Changing a minibinder against a Frankia sigma factor

The target is a putative RNA polymerase ECF-subfamily sigma factor from Frankia.

Target sequence: MSGLPERSRALSFPSVWPSEVEKLFDDNAARLRGYLLSVGCPEPDVDDVIQDSILIVARRYASLDRPEMVRTYWYRIASRLAWKLLKERRDRSLPGDPADYLQALPDPVEGAVDPDGRQAALALVHRLPLRQRQVLWLRVVVGFGEAETAEVLQISVGTVKSQFSDAKKNLRKFVEGSGETREEGTN

Starting binder: METLKEILKEFLERVKEILKEDSSSSSSSSSRKLAAVLFSIFFSFLSDFEGFDVEELRREFDAFLD

Computed backbone of the complex, before any changes:
Amino acid sequence: MSGLPERSRALSFPSVWPSEVEKLFDDNAARLRGYLLSVGCPEPDVDDVIQDSILIVARRYASLDRPEMVRTYWYRIASRLAWKLLKERRDRSLPGDPADYLQALPDPVEGAVDPDGRQAALALVHRLPLRQRQVLWLRVVVGFGEAETAEVLQISVGTVKSQFSDAKKNLRKFVEGSGETREEGTN
Amino acid sequence: METLKEILKEFLERVKEILKEDSSSSSSSSSRKLAAVLFSIFFSFLSDFEGFDVEELRREFDAFLD
Repeated sequence: MSGLPERSRALSFPSVWPSEVEKLFDDNAARLRGYLLSVGCPEPDVDDVIQDSILIVARRYASLDRPEMVRTYWYRIASRLAWKLLKERRDRSLPGDPADYLQALPDPVEGAVDPDGRQAALALVHRLPLRQRQVLWLRVVVGFGEAETAEVLQISVGTVKSQFSDAKKNLRKFVEGSGETREEGTN
Repeated sequence: METLKEILKEFLERVKEILKEDSSSSSSSSSRKLAAVLFSIFFSFLSDFEGFDVEELRREFDAFLD
């Protein structure tokens, strides 16, 4: 019940964080940032979501039933906070439900530098339905396995598999559609 | 940073596994295009990392596809 001895070190910087939570943050914050942006969290809010979610994790760490799943837990908390922010923006005067808002990410600046096709690839990914985009990002960029992805999204492993397969199929179709430069055939 | 390099290595290995699972036969043009898209979205979050060398990662990815 009391995990206080583990956090009683008198360090001036991380006064209340378990070392496991510090390592979690150091190893994963950048990938979580990318995930939150990919699911539509506004860029100005992303750092607040990361900070708020890791504080919740730090407060709850000692009472977790499965501390080895803390990374999955963090992603789930952060996803819920991002969803709450998007819902709050909707309540202020934006049309539609939050899913519509998650797909309506800011347009890139016209003529912006696009090294290695970053903006073009993000545009293709954002054509995916939200669930497919979430699964794609978690499996590929974050590196969650199918079971971990299922836990973050609260769906079955079978659904993770089918959503990921559909995401790959759609992305392949998108790149081939834009690459219809092979109208004379494939050979 | 060693943590960033570990993330990059895990990413490249995952893309390799994904491409092999998706195509049981020889690779196709669409599989290479899919890999390029996956790499580009991985890039979208790495621009926020301090000290990250985009050209080094690009070269590593190109070699991986070979």

Every structure and binding outcome here is computed, not measured.

1. Q: Is S29E/F49V predicted to be good or bad for binding? A: Neither, so the starting design remains the incumbent, the best so far. Binder position 29 has no steady contact as serine or glutamate. Shrinking Phe49 to valine gives up the target's Ala30, apparently at little cost.

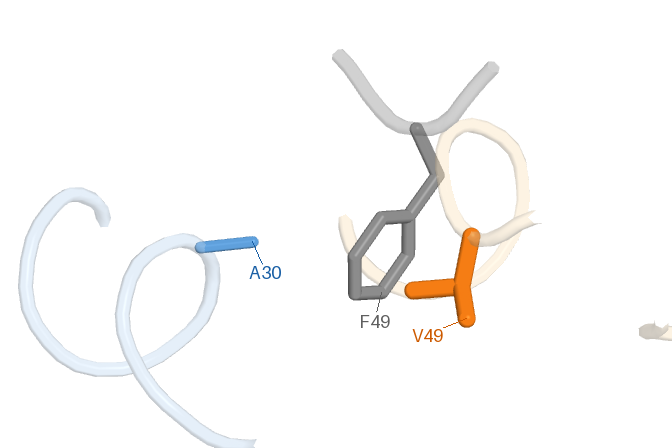
F49V near the target's Ala30, with the old side chain gray, the new one orange and target residues blue. Dashes in these pictures mark polar contacts in a single prediction; a bond that most other predictions lack is treated as absent in the text.

2. Q: Say we engineer F45V into the binder. Predicted gain, loss, or no real change? A: A gain, and this becomes the incumbent. On the binder's second helix, Phe45 lies against the target's Ala30, Arg31, Gly34 and Val141. Valine keeps the first two and trades the others for Trp137. A compact hydrophobic group seems to fit here better than a bulky ring.

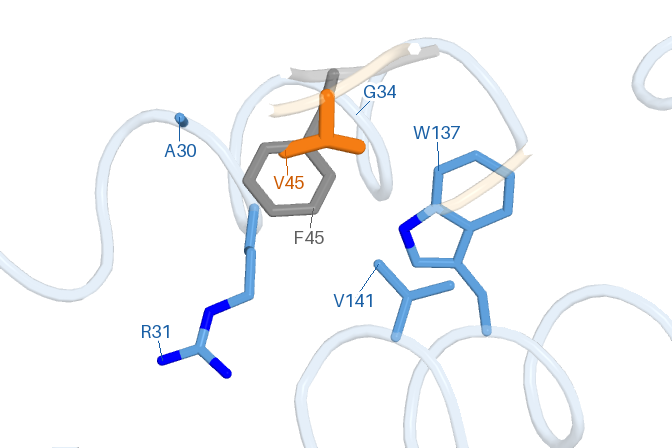
F45V with the target's Ala30, Arg31, Gly34, Trp137 and Val141.

3. Q: What is the modelled net effect of M1S/I41L? A: A net gain, and both changes carry forward. Binder position 1 stays off the interface. At 41, leucine keeps the target's Val125 and Trp137 and exchanges Ala121 for Leu122 and Val141. Branching farther from the backbone may suit this hydrophobic patch, though the change is not tested alone.

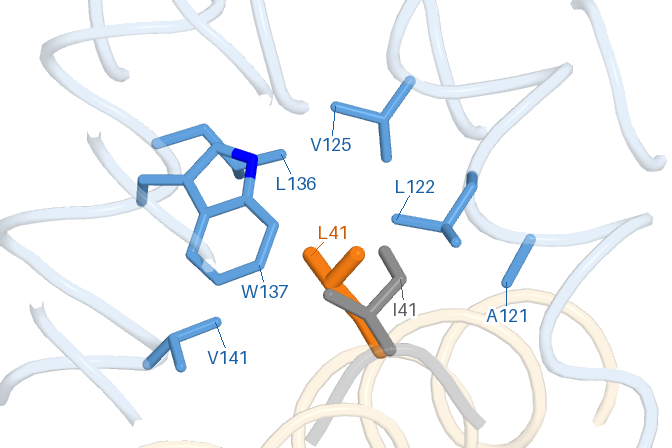
I41L among the target's Ala121, Leu122, Val125, Trp137 and Val141.

4. Q: Would dropping I18V/F49Y from the panel mean missing a better binder? A: No, it is predicted to bind about the same, so the incumbent stays. On the first helix, Val18 keeps the target's Phe164 but swaps Val140 for Lys168. Tyr49 rests on the target's Ala30, where phenylalanine only grazes Asp26.

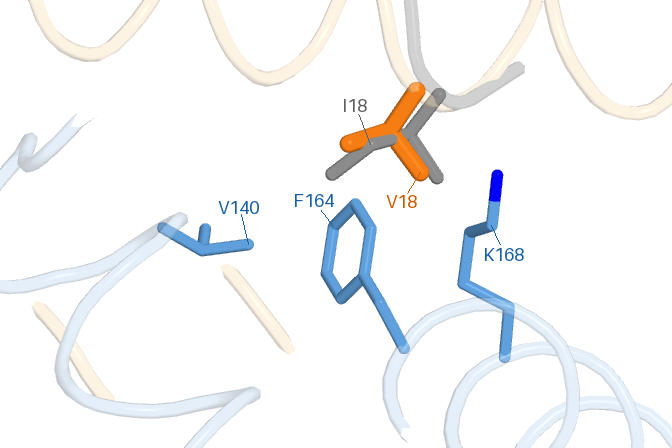
I18V with the target's Val140, Phe164 and Lys168.

5. Q: Does S26Q/F43W weaken or strengthen the predicted grip? A: Neither, and the incumbent stands. Glutamine at loop position 26 still touches the target's Arg172 but loses serine's hydrogen bond to it. Trp43, despite its larger ring, keeps only the target's Asp116 and lets go of Arg118.

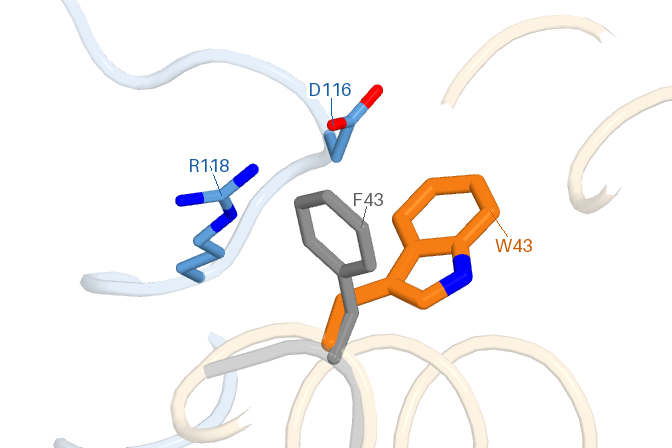
F43W beside the target's Asp116 and Arg118.

6. Q: Is I18L/S47Q expected to bind better or worse than the incumbent? A: About the same, so it is set aside. Leu18 makes the same trade as valine, holding the target's Phe164 and exchanging Val140 for Lys168, which suggests several aliphatic shapes will do. Gln47, like serine, only brushes the target's Arg118.

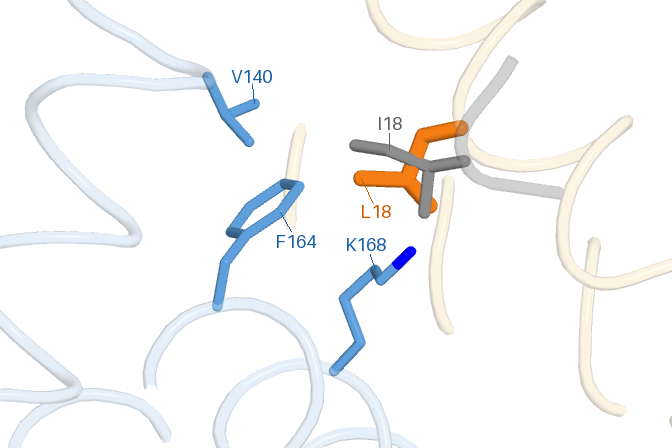
I18L with the target's Val140, Phe164 and Lys168.

7. Q: Good or bad for predicted binding: K33I/L41N? A: Very bad, and it is discarded. No reliable complex emerges, so the new contacts are unknown. In the incumbent, Lys33 leans on the target's Val175 and Leu41 sits in the hydrophobic patch around Trp137. Asparagine is the likelier culprit, since burying an amide without hydrogen-bond partners is costly.

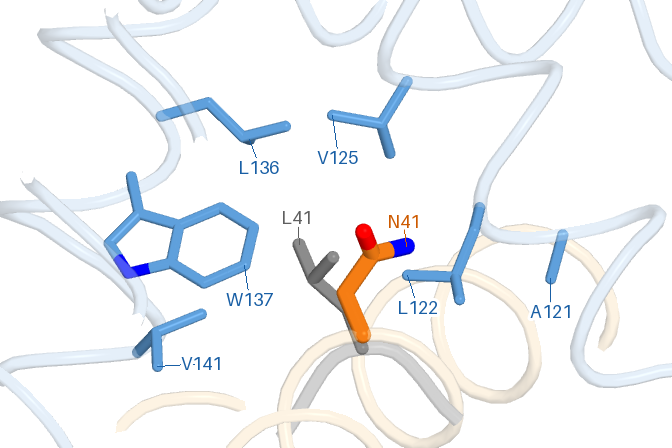
L41N with the target's Leu122, Val125, Trp137 and Val141.

8. Q: Suppose we introduce S40G/F42M. Computed gain, loss, or no real change? A: A gain, giving a new incumbent. Ser40 hydrogen-bonds to the backbone of the target's Asp116, whereas glycine just skims Asp116, Gly117, Arg118 and Ala121. Met42 keeps phenylalanine's contact with the target's Val141. Less bulk might let the helix settle, but the contacts offer no clear explanation.

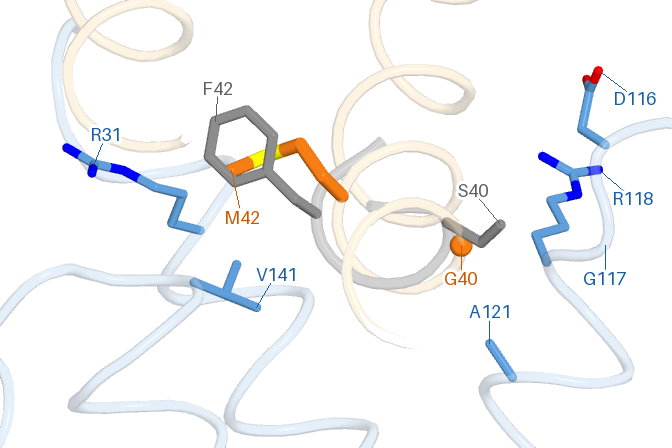
S40G/F42M with the target's Asp116, Gly117, Arg118, Ala121 and Val141.

9. Q: What net effect is predicted for S24P/D48A/L65F? A: None, and the incumbent is retained. Binder positions 24 and 65 have no steady target contact before or after. Asp48 has none either, and alanine adds only a faint touch on the target's Ala30.

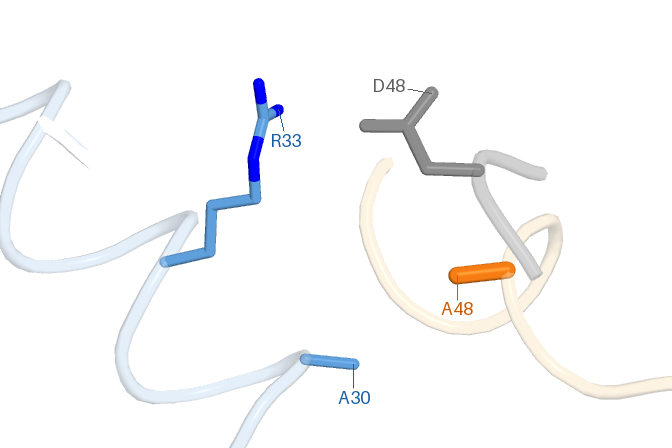
D48A near the target's Ala30 and Arg33.

10. Q: Would skipping S26H/S31N/L38F/F49Y mean missing a better binder? A: Yes, it is predicted to bind better, and all four changes are kept. His26 rests against the target's Arg172 and Asn31 hydrogen-bonds to it, where both serines hardly reach it. Phe38 covers the target's Leu136 and Val140, improving on leucine's glancing contact with Val140. Tyr49 keeps the target's Ala30 and adds hydrogen bonds to the Asp26 and Asp27 backbone. No single change earns the credit, and F49Y brings no gain in mutant 4.

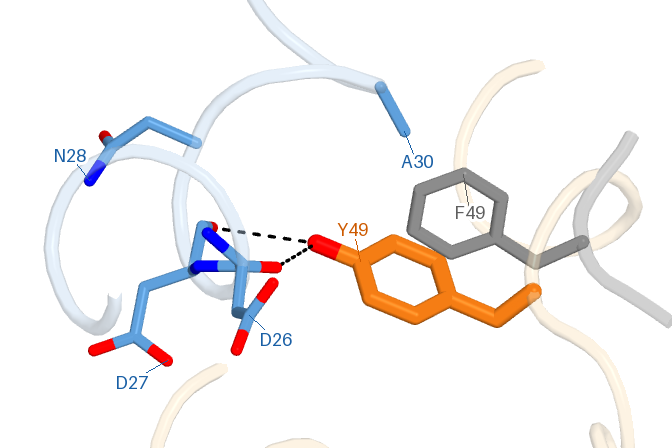
F49Y with the target's Asp26, Asp27, Asn28 and Ala30.

11. Q: Does S47P loosen or tighten the modelled grip? A: Neither, so Ser47 stays. Proline removes serine's hydrogen bond to the target's Arg118 and makes no steady contact itself. That bond appears dispensable, and this late position in the second helix seems to tolerate proline.

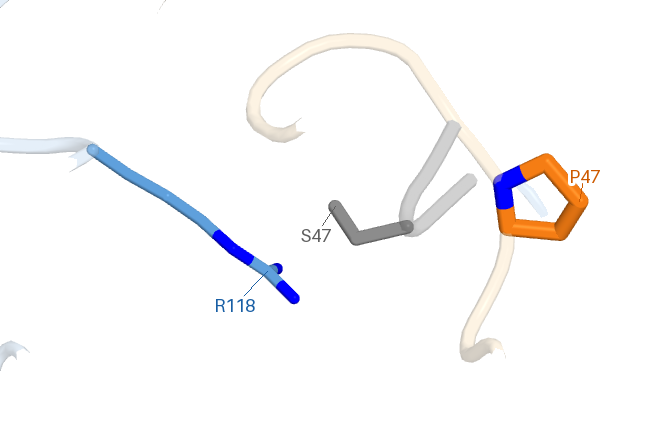
S47P near the target's Arg118.

12. Q: Would F11E/M42Y bind better or worse than the incumbent in the prediction? A: Worse, so neither change is kept. Glu11 replaces a light contact with the target's Val140 by a salt bridge to Arg31, while Tyr42, like methionine, meets Val141. The binder's Arg14, however, loses its hydrogen bonds to the backbone of both target valines, which may outweigh the new charge pair.

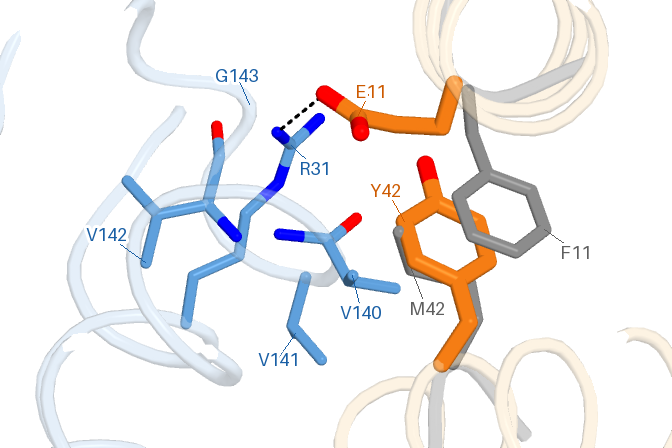
F11E/M42Y with the target's Arg31, Val140 and Val141.

13. Q: Is V37Q/V45S good or bad for computed binding? A: Very bad, and the incumbent stays. The prediction finds no trustworthy placement for the binder. Val37 normally nestles against the target's Ala121 and Leu171, and Val45 against Ala30 and Arg31. Making both polar probably spoils the helix's hydrophobic face, though their shares cannot be separated.

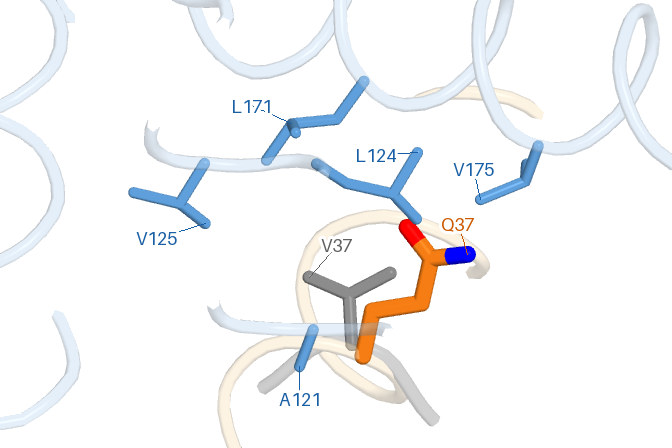
V37Q laid onto the earlier design's pose, with the target's Ala121, Val125 and Leu171.

14. Q: Say we build in N31E/L41R. Predicted gain, loss, or no real change? A: A large loss, with no dependable bound structure, so it is rejected. Glutamate could in principle pair with the target's Arg172, which Asn31 hydrogen-bonds. Arginine, though, puts a charge where Leu41 meets five hydrophobic target residues. As in mutant 7, a polar group at 41 is the likely problem.

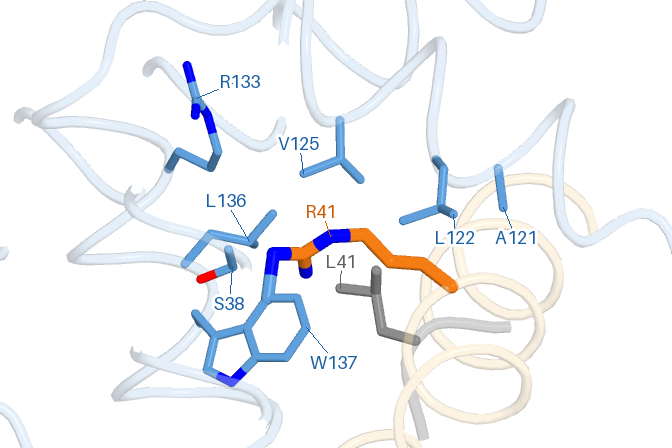
L41R with the target's Ala121, Leu122, Val125 and Trp137.

15. Q: What is the expected net effect of R14K/K33L/F43N/S44F? A: No net effect, so the incumbent continues. Lys14 keeps the target's Gly143 but lacks arginine's hydrogen bonds to the backbone of Arg139, Val140 and Val141. Leu33 keeps the target's Val175 but loses a salt bridge to Glu180. Meanwhile Asn43 adds a hydrogen bond to the target's Asp116 backbone, and Phe44 reaches beyond Leu122 to its Leu37 and Trp137. Gains and losses may cancel.

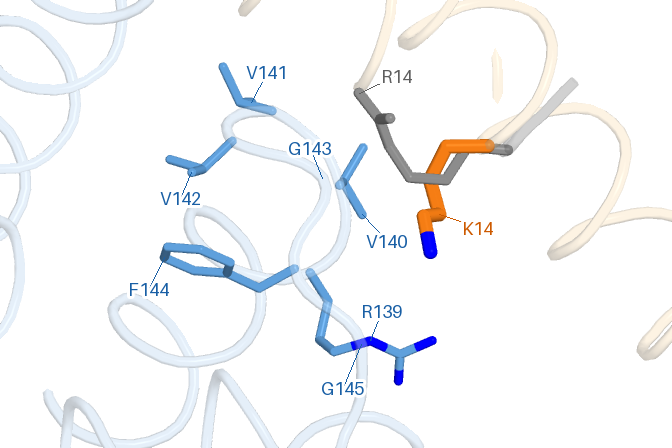
R14K with the target's Arg139, Val140, Val141 and Gly143.

16. Q: Would leaving out E2M/L4A/F43L mean missing a better binder? A: Yes, predicted binding improves, and this becomes the incumbent. Glu2 has no steady contact, but Met2 touches the target's Asp27 and hydrogen-bonds to it through its own backbone. Removing a negative charge near that aspartate may help. Leu43 adds the target's Arg118 to Asp116, and binder position 4 stays off the interface. Which change matters most is unresolved.

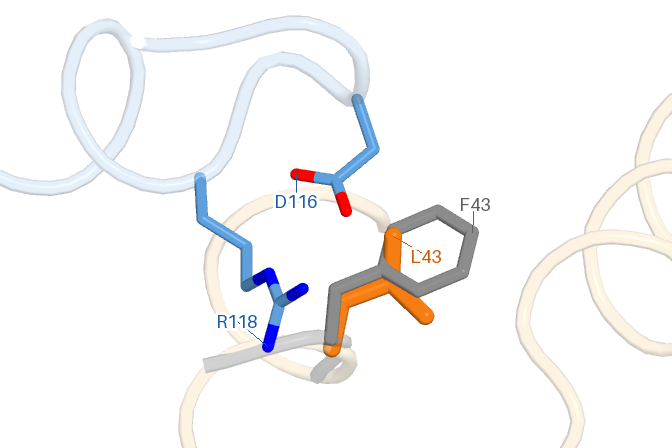
F43L beside the target's Asp116 and Arg118.

17. Q: Does F38I/S44M/Y49F/F52V weaken or strengthen the predicted grip? A: It weakens it, and the changes are dropped. Ile38 keeps the target's Val140 but loses Leu136, and Met44 keeps Leu122 but loses Arg118. Without a hydroxyl, Phe49 retains only the target's Ala30, giving up the hydrogen bond to Asp27's backbone. Val52 loses a faint touch on the target's Arg118. These small losses plausibly add up.

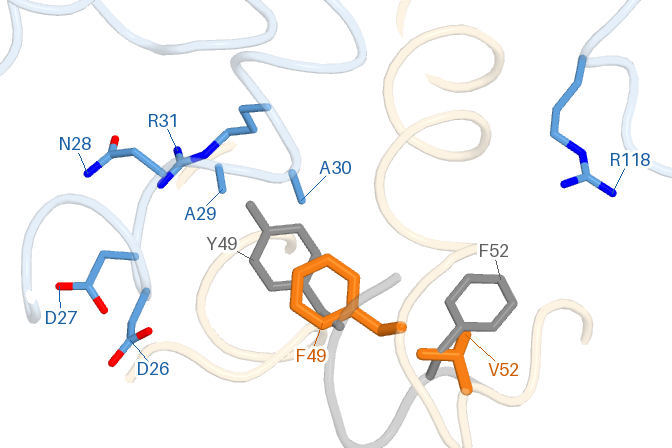
Y49F/F52V with the target's Asp27, Ala30 and Arg118.

18. Q: Is E21D/V45R/R58E modelled to bind better or worse than the incumbent? A: Far worse, so it is rejected. Arg45 keeps the target's Trp137 but trades Ala30 and Arg31 for Gly34, bringing charge into a site that favors valine. On the third helix, Arg58 hydrogen-bonds to the backbone of the target's Asp116, whereas glutamate sets like charges side by side. Either could be costly. Asp21 loses only a slight contact with the target's Lys168.

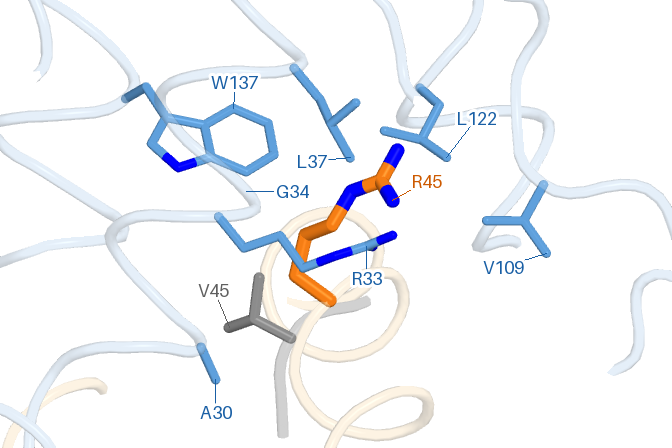
V45R with the target's Ala30, Gly34 and Trp137.

The best design overall is mutant 16, which also carries the changes from mutants 2, 3, 8 and 10. Its interface is modelled with confidence, and it is predicted to bind far better than the start.

Final binder: SMTAKEILKEFLERVKEILKEDSSSHSSSSNRKLAAVFFGLMLSVLSDYEGFDVEELRREFDAFLD

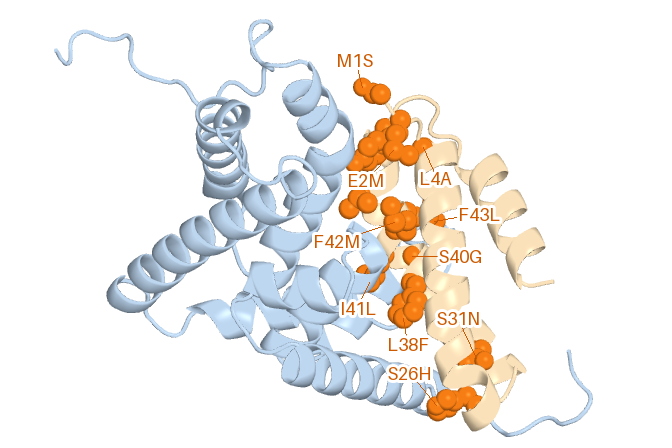
The final complex, with the target pale blue, the binder pale orange and side chains that differ from the start as orange spheres.

What does this target want? The predictions favor a hydrophobic face on the binder's second helix: Leu41 against the target's Leu122, Val125, Trp137 and Val141, a compact Val45 by Ala30 and Trp137, and Val37 by Ala121 and Leu171. The favored combinations also include an aromatic ring at binder position 38, glycine at 40 and methionine at 42.

Around that core, the best model has the binder's Arg14, Tyr49 and Arg58 hydrogen-bonding to target backbone, Met2 at the target's Asp27, and Asp22 and Asn31 engaging the target's Arg172. Binder positions 18, 43 and 47 appear tolerant. The predictions argue against polar or charged side chains at 37, 41 and 45, and against a negative charge at 58, although each of those warnings comes from mutants with several changes.